A nanobody against a bacterial S-adenosylmethionine tRNA ribosyltransferase

The target was a bacterial S-adenosylmethionine tRNA ribosyltransferase, or possibly one domain of it. Its site comprised a charged helical face, the following loop, and neighbouring residues from the middle and end of the chain. All structures and binding effects described here were computed rather than measured, and experiments might disagree with them.

Target sequence: MSEKRLREAILRLACERAPGKTICPSDAARAVGGDDWRDLMEAARDIARDLARAGDVEIMQRGEVIDPEAQWRGPIRIRARPR

Starting nanobody sequence: QVQLVESGGALVQPGGSLRLSCAASGFTENIHVMRWYRQAPGKEREWVAAINRRTGSTTYEDSVKGRFTISRDDARNTVYLQMNSLKPEDTAVYYCAAIVIPFVIAEGLWRLRIHWGQGTQVTVSS

A model of the two together, with the target as the first chain:
């Protein structure tokens, strides 16, 4: 249930930004979890990876698109990739 | 499927105004954001404006802020771009686009899709 809501939130929030602009996983986690958003952070990052594998978003770090299969550390950004 | 038809493109003088329309038809329920793009000769297509279908919230590229207004008529499934204070630099083919998040029963079929109209020519010249 939370997975589908997080997936929808990531896509919705990312495509609401101007093309090229990004969101972070916490934007989606807050939209779904309210005050409990921190409990959803691991799931939001995992779902962002799944969406990037599917080609719906890009995962970005330090202004660069990173491979969704790579292991990364630290904050990421998410950019919509409507096709 | 979603189909988009733009209209209203014309030849106008600098300083003039023009209103473009984009009529959406087909499976429009899943349209989340409507956008206008433009493509000038020899340039890449660039984003101009967007309207969030759920909230009505609007955003604009810096170069058109204050001159262009995106708006909607939900009863007609139509989006407008009011263009004021037109400049020769605004000359382009203007495209309507719809960002769609299909509700799909099967897992893994969430696809962020963009549907394009055929474009309408705007020419700003003396």
């Amino acid at each position: 249930m939370s997975e589908k809501r997080l997936r929808e939130a990531i896509l919705r929030l990312a495509c609401e930004r101007a093309p090229g602009k990004t969101i972070c996983p916490s934007d989606a986690a807050r939209a779904v979890g309210g005050d409990d958003w921190r409990d959803l952070m691991e799931a939001a990052r995992d779902i962002a990876r799944d969406l990037a594998r599917a080609g719906d978003v890009e995962i970005m770090q330090r202004g660069e698109v990173i491979d969704p299969e790579a292991q990364w550390r630290g904050p990421i950004r998410i950019r919509a990739r409507p096709r | 499927q979603v189909q988009l038809v733009e209209s209203g493109g014309a030849l106008v003088q600098p300083g003039g105004s023009l209103r473009l329309s984009c009529a959406a038809s087909g499976f429009t329920e899943n349209i989340h954001v409507m956008r206008w793009y433009r493509q000038a000769p020899g340039k890449e297509r660039e984003w101009v404006a967007a309207i969030n279908r759920r909230t009505g919230s609007t955003t604009y590229e810096d170069s058109v802020k204050g001159r262009f207004t995106i708006s909607r008529d939900d009863a007609r499934n139509t989006v407008y771009l009011q263009m004021n204070s037109l400049k020769p630099e605004d000359t382009a083919v203007y495209y309507c686009a719809a960002i769609v998040i299909p509700f799909v029963i099967a897992e893994g079929l969430w696809r962020l899709r963009i549907h394009w109209g055929q474009g309408t020519q705007v020419t700003v010249s003396s």

Residues are numbered sequentially along each chain, not by an antibody scheme. The binder's CDR1 and CDR2 loops gathered around target Arg12, Cys15 and Glu16, while its framework Trp47 rested on target Ala18 and Pro19. Its CDR3 loop reached from the target helix to Asp56 and the terminal Pro82 and Arg83. The starting design served as the running best until a mutation improved on it.

The first trial changed binder Arg113 to Pro in CDR3, where the arginine only grazed target Pro82 and Arg83. By the model's reckoning, the variant was a far weaker binder than the running best. It could not be placed reliably on the target. Proline restricts the backbone and may have distorted this stretch of the loop.

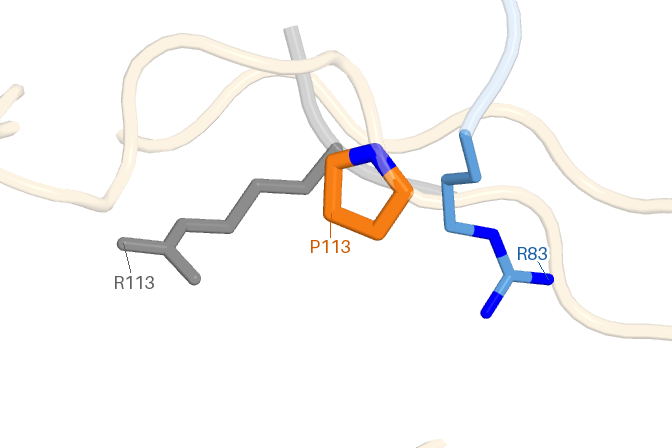
Binder Arg113 to Pro beside target Arg83, with the old side chain gray, the new one orange and the target blue. Throughout, dashed lines are the polar contacts of just the one model drawn; only those that persist from model to model count as bonds in the text.

The second trial changed binder His32 to Trp in CDR1. The histidine lay against target Arg12, Cys15 and Glu16, hydrogen bonding to the glutamate. The variant was predicted to engage the target less strongly than the running best did. Tryptophan kept target Arg12 but exchanged the other partners for Glu8 and Leu11, suggesting that the larger ring did not fit where histidine had.

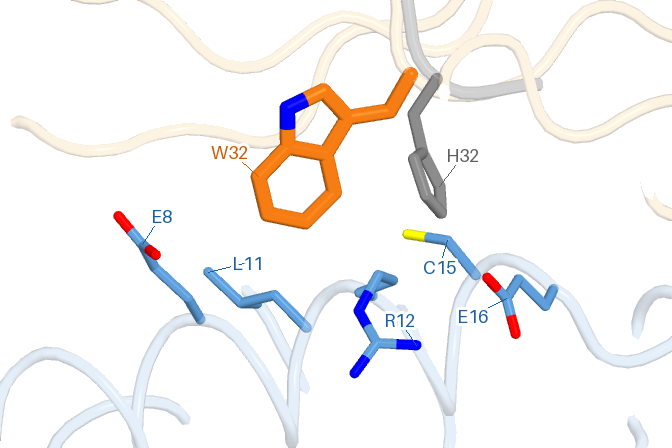
Binder His32 to Trp, with target Glu8, Leu11, Arg12, Cys15 and Glu16.

Next came binder Leu112 to Asp in CDR3. The leucine nestled among target Cys15, Asp56, Ala80 and Pro82, and its backbone hydrogen bonded to target Asp56 and the backbone of Arg83. The mutation was predicted to be strongly affinity-lowering. No dependable bound arrangement emerged, plausibly because a carboxylate would be costly to bury in a largely nonpolar pocket beside another acid.

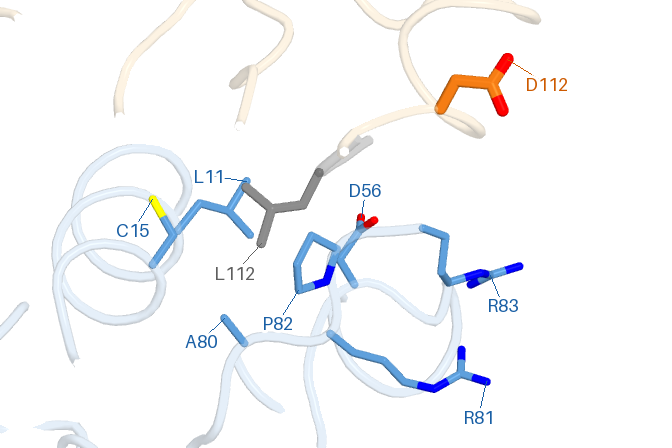
Binder Leu112 to Asp, laid onto the earlier design's pose, with target Leu11, Cys15, Asp56 and Ala80 through Arg83.

The fourth trial changed binder Leu112 to Val, shortening the side chain in the same pocket. The model rated this variant a weaker binder than the running best. Valine preserved the backbone hydrogen bonds and touched target Leu11, but no longer reached Ala80. It probably filled the pocket less well, and a new hydrogen bond from binder His32 to the backbone of target Arg12 did not compensate.

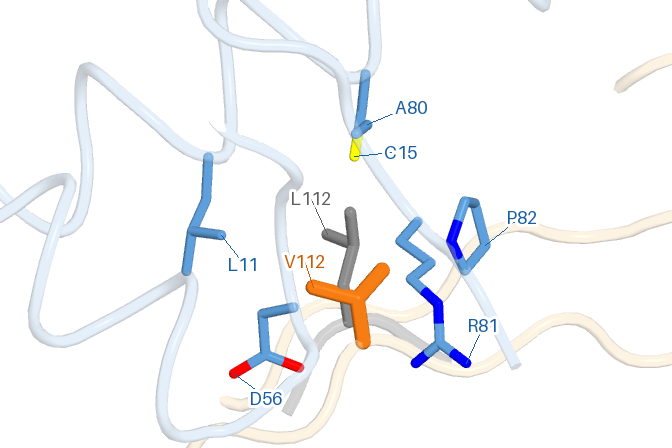
Binder Leu112 to Val, with target Leu11, Cys15, Asp56, Ala80 and Pro82.

The fifth trial changed binder Arg113 to Tyr, replacing the residue that skimmed target Pro82 and Arg83. In the model, the variant engaged the target more strongly than the running best did, and it was carried forward. Tyrosine lay against target Arg83, which binder Ile114 released, while binder Leu109 met target Arg7 and binder Arg111 settled against target Asp56. An aromatic ring likely suited the target arginine better than another positive charge had.

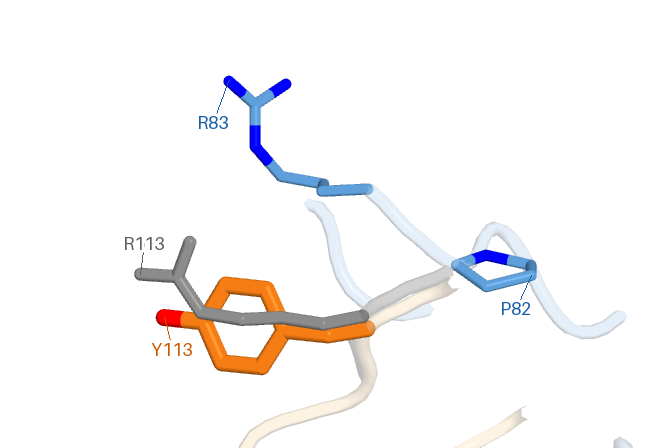
Binder Arg113 to Tyr beside target Pro82 and Arg83.

The sixth trial changed binder Leu112 to Pro. The leucine now touched target Leu11 as well as its earlier partners. The prediction classed the mutation as strongly affinity-lowering. Proline stayed in the pocket but lost target Ala80 and the backbone hydrogen bond to target Asp56, and nearby contacts shifted. Its short ring and lack of an amide hydrogen offered a likely explanation.

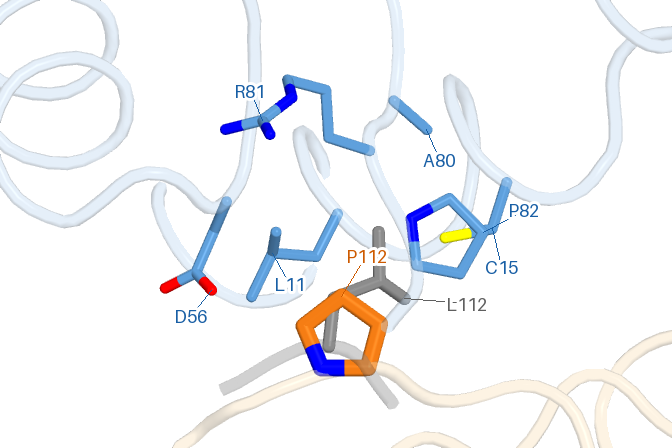
Binder Leu112 to Pro, with target Leu11, Cys15, Asp56, Ala80 and Pro82.

Binder Leu112 to Lys followed, again replacing the side chain enclosed by target Leu11, Cys15, Asp56, Ala80 and Pro82. By the model's reckoning, this was a much weaker binder than the running best. Its position on the target was uncertain. Any attraction to target Asp56 apparently could not repay the cost of burying a charge.

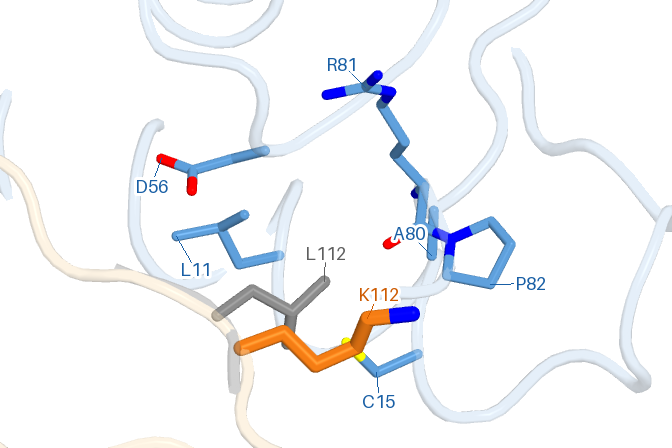
Binder Leu112 to Lys, with target Leu11, Cys15, Asp56, Ala80 and Pro82.

The eighth trial changed binder Trp110 to Tyr in CDR3, where the tryptophan rested on target Arg7 and Glu8. The variant was computed to engage the target far less strongly than the running best did. Tyrosine lay against target Leu11 instead, and binder Leu109, Arg111 and Tyr113 all lost packing. Accommodating the hydroxyl group may have moved the ring and unsettled the loop.

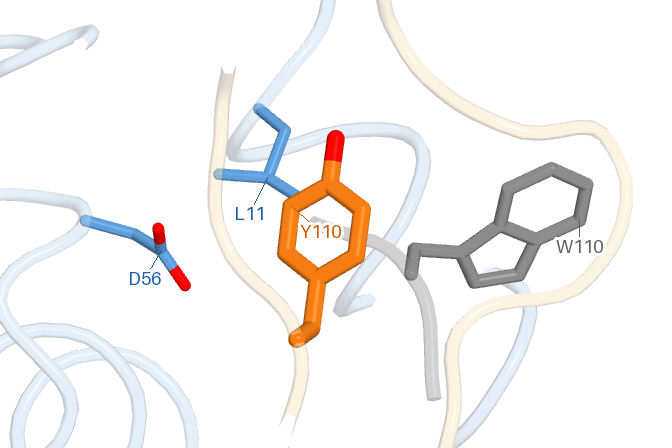
Binder Trp110 to Tyr near target Leu11 and Asp56, with the old binder laid onto the new pose.

The ninth trial changed binder Ile99 to Val near the start of CDR3. The isoleucine spanned target Cys15 and Pro82. The mutation was modelled as strongly affinity-lowering. Valine held target Cys15 but fell short of Pro82, and binder Leu109 left target Arg7. Isoleucine's extra carbon seemed necessary to bridge the target's helix and tail.

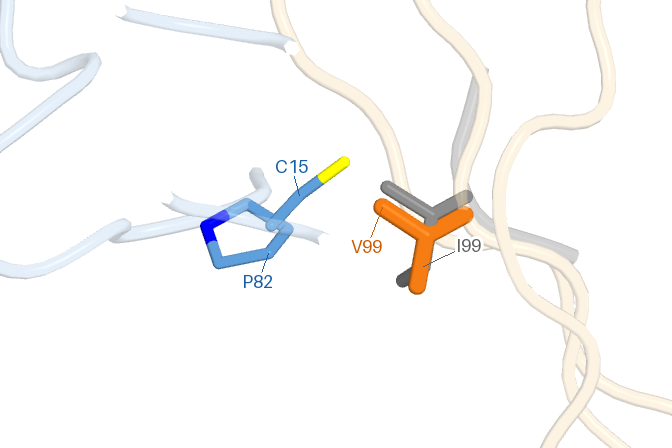
Binder Ile99 to Val, with target Cys15 and Pro82.

The tenth trial changed binder Ile114 to Glu, late in CDR3, where the isoleucine leaned on target Pro82. The model judged the variant a far weaker binder than the running best. Glutamate still touched the proline, while binder Leu109 lost target Arg7 and binder Arg35 gained a hydrogen bond to the backbone of target Arg17. A charged group was probably a poor partner for the nonpolar proline ring.

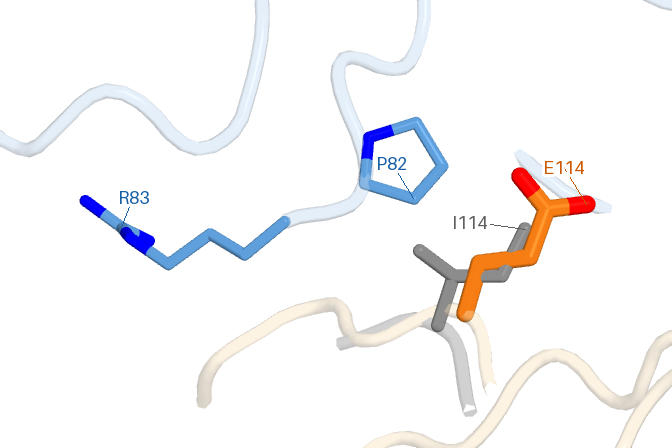
Binder Ile114 to Glu beside target Pro82 and Arg83.

Binder Ile114 to Tyr then put an aromatic ring at the same contact with target Pro82. The variant was expected to engage the target much less strongly than the running best did. No trustworthy complex was obtained, so contacts could not explain the result, although the ring may have been too bulky.

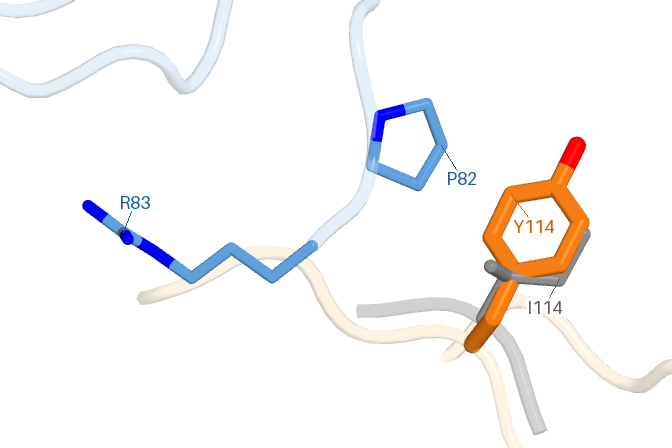
Binder Ile114 to Tyr beside target Pro82 and Arg83.

The twelfth trial changed binder Tyr113 to Glu, removing the ring that lay on target Arg83. The mutation was predicted to be affinity-lowering. Glutamate only brushed target Pro82 and Arg83, and binder Arg111 lost its packing and salt bridge with target Asp56. An opposite charge near the target arginine was apparently no substitute for a broad ring against it.

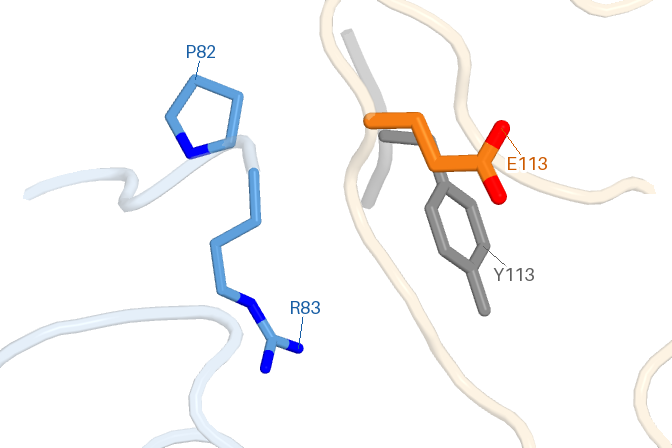
Binder Tyr113 to Glu beside target Pro82 and Arg83.

Next came binder Trp110 to Val, replacing the indole on target Arg7 and Glu8. By the model's reckoning, the variant was a far weaker binder than the running best. Valine scarcely reached target Arg7, Leu11 and Asp56, and binder Ile101, Leu109 and Arg111 lost contacts. It was probably too small to support the loop against the helix.

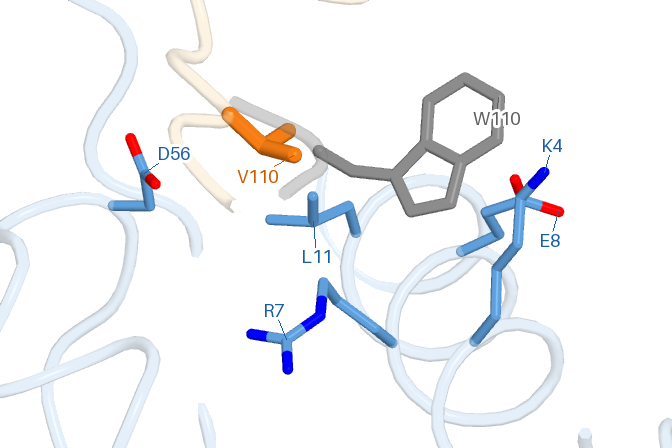
Binder Trp110 to Val, with target Lys4, Arg7, Glu8, Leu11 and Asp56.

The fourteenth trial changed binder Trp110 to Phe, at the same contact with target Arg7 and Glu8. The variant was predicted to engage the target more strongly than the running best did, and Phe110 was retained alongside Tyr113. Phenylalanine rested on target Lys4 and Glu8, and its backbone hydrogen bonded to target Arg7. Given the tyrosine and valine results, the position seemed to favor a compact aromatic ring without a polar tip.

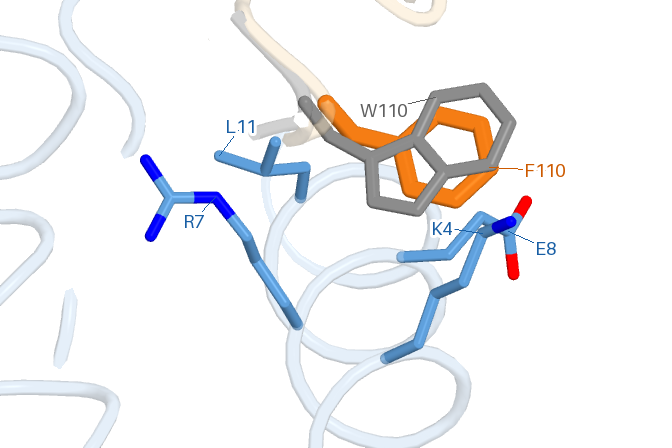
Binder Trp110 to Phe, with target Lys4, Arg7, Glu8 and Leu11.

The fifteenth trial repeated binder Ile114 to Glu on this new background, where the isoleucine still touched target Pro82. The mutation was again computed to be affinity-lowering, though less severely. Glutamate kept the proline contact, so contacts alone did not explain the loss. The cost of stripping water from a carboxylate was a plausible cause.

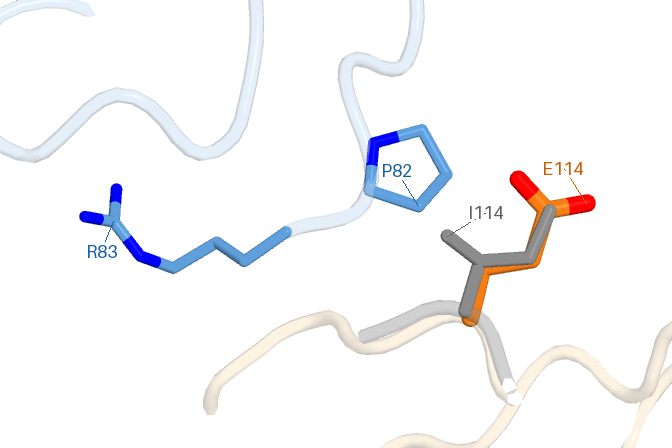
Binder Ile114 to Glu, with target Pro82 and Arg83.

The sixteenth trial changed binder Arg111 to Gln in CDR3. The arginine formed a salt bridge with target Asp56 and a hydrogen bond to the backbone of target Ala54, but sat near the like charges of target Arg7 and Arg83. The model rated the variant a weaker binder than the running best. Glutamine made only a backbone hydrogen bond to target Asp56, and binder Phe110 shifted from target Glu8 toward Gly55, Asp56 and Arg83. The arginine's anchoring role apparently outweighed any repulsion.

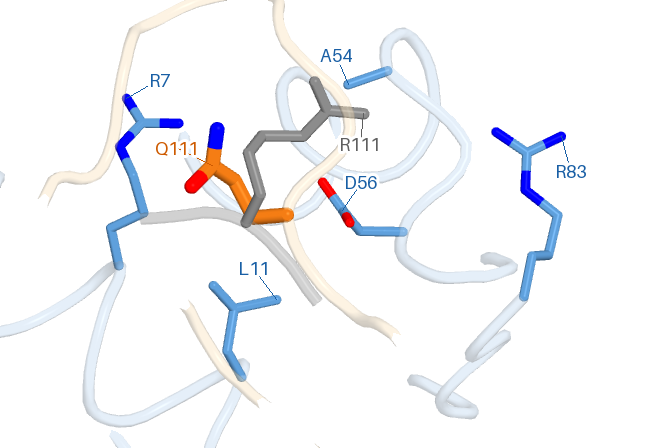
Binder Arg111 to Gln, with target Arg7, Leu11, Ala54, Asp56 and Arg83.

Binder Tyr113 to Asp next replaced the ring on target Arg83 with a short acid. In the model, the variant engaged the target far less strongly than the running best did. Aspartate hardly met target Pro82 or Arg83, and binder Phe103, Leu109 and Phe110 lost contacts along the helix, although binder His32 regained target Glu16. As with glutamate, losing the ring may have loosened CDR3.

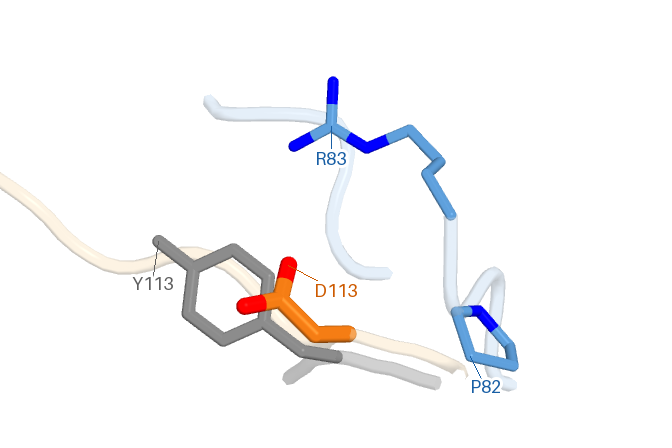
Binder Tyr113 to Asp beside target Pro82 and Arg83.

The eighteenth trial changed binder Asn52 to Ile in CDR2. The asparagine touched target Glu16 and hydrogen bonded to it. The mutation was predicted to be affinity-enhancing and was kept. Isoleucine gave up the hydrogen bond but stayed against the glutamate, so the contacts offered no clear explanation. It may have covered that side chain's hydrocarbon portion while binder Arg54 paired with the charge.

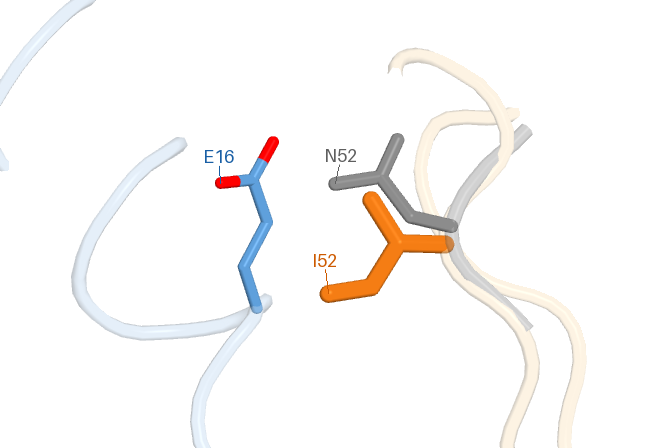
Binder Asn52 to Ile beside target Glu16.

The best design overall combined Arg113 to Tyr, Trp110 to Phe and Asn52 to Ile. It was predicted to bind far better than the starting nanobody, with a confidently modelled interface.

Final nanobody sequence: QVQLVESGGALVQPGGSLRLSCAASGFTENIHVMRWYRQAPGKEREWVAAIIRRTGSTTYEDSVKGRFTISRDDARNTVYLQMNSLKPEDTAVYYCAAIVIPFVIAEGLFRLYIHWGQGTQVTVSS

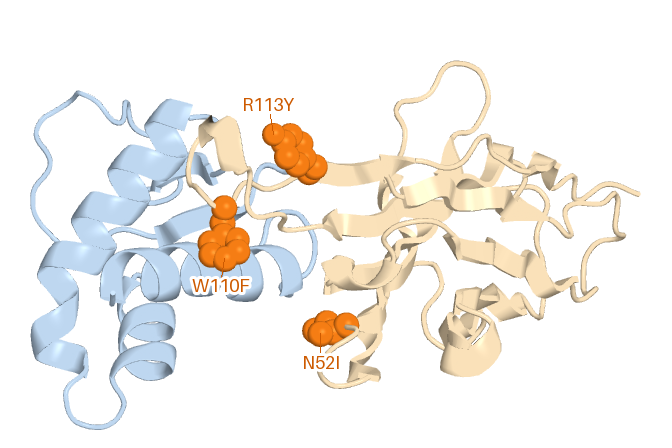
The final complex, with the target pale blue, the binder pale orange and the side chains that differ from the start as orange spheres.

Against this target, the predictions favored a CDR3 with closely fitted aliphatic side chains: binder Leu112 in the pocket beside target Cys15 and Ala80, binder Ile99 bridging target Cys15 and Pro82, and binder Ile114 on that proline. Around these, they favored phenylalanine at binder position 110 against the helix, arginine at 111 paired with target Asp56, and tyrosine at 113 against target Arg83. In the other binder loops, histidine was preferred to tryptophan at 32, and isoleucine to asparagine at 52.

The binder changes disfavored by the predictions were charge at 112, acids at 113 or 114, proline at 112 or 113, valine at 99, 110 or 112, glutamine at 111, and tyrosine at 110 or 114. Although the site was rich in charged residues, every predicted gain came from an aromatic or aliphatic side chain lying against them, with the salt bridges to target Glu16 and Asp56 in place in the final design.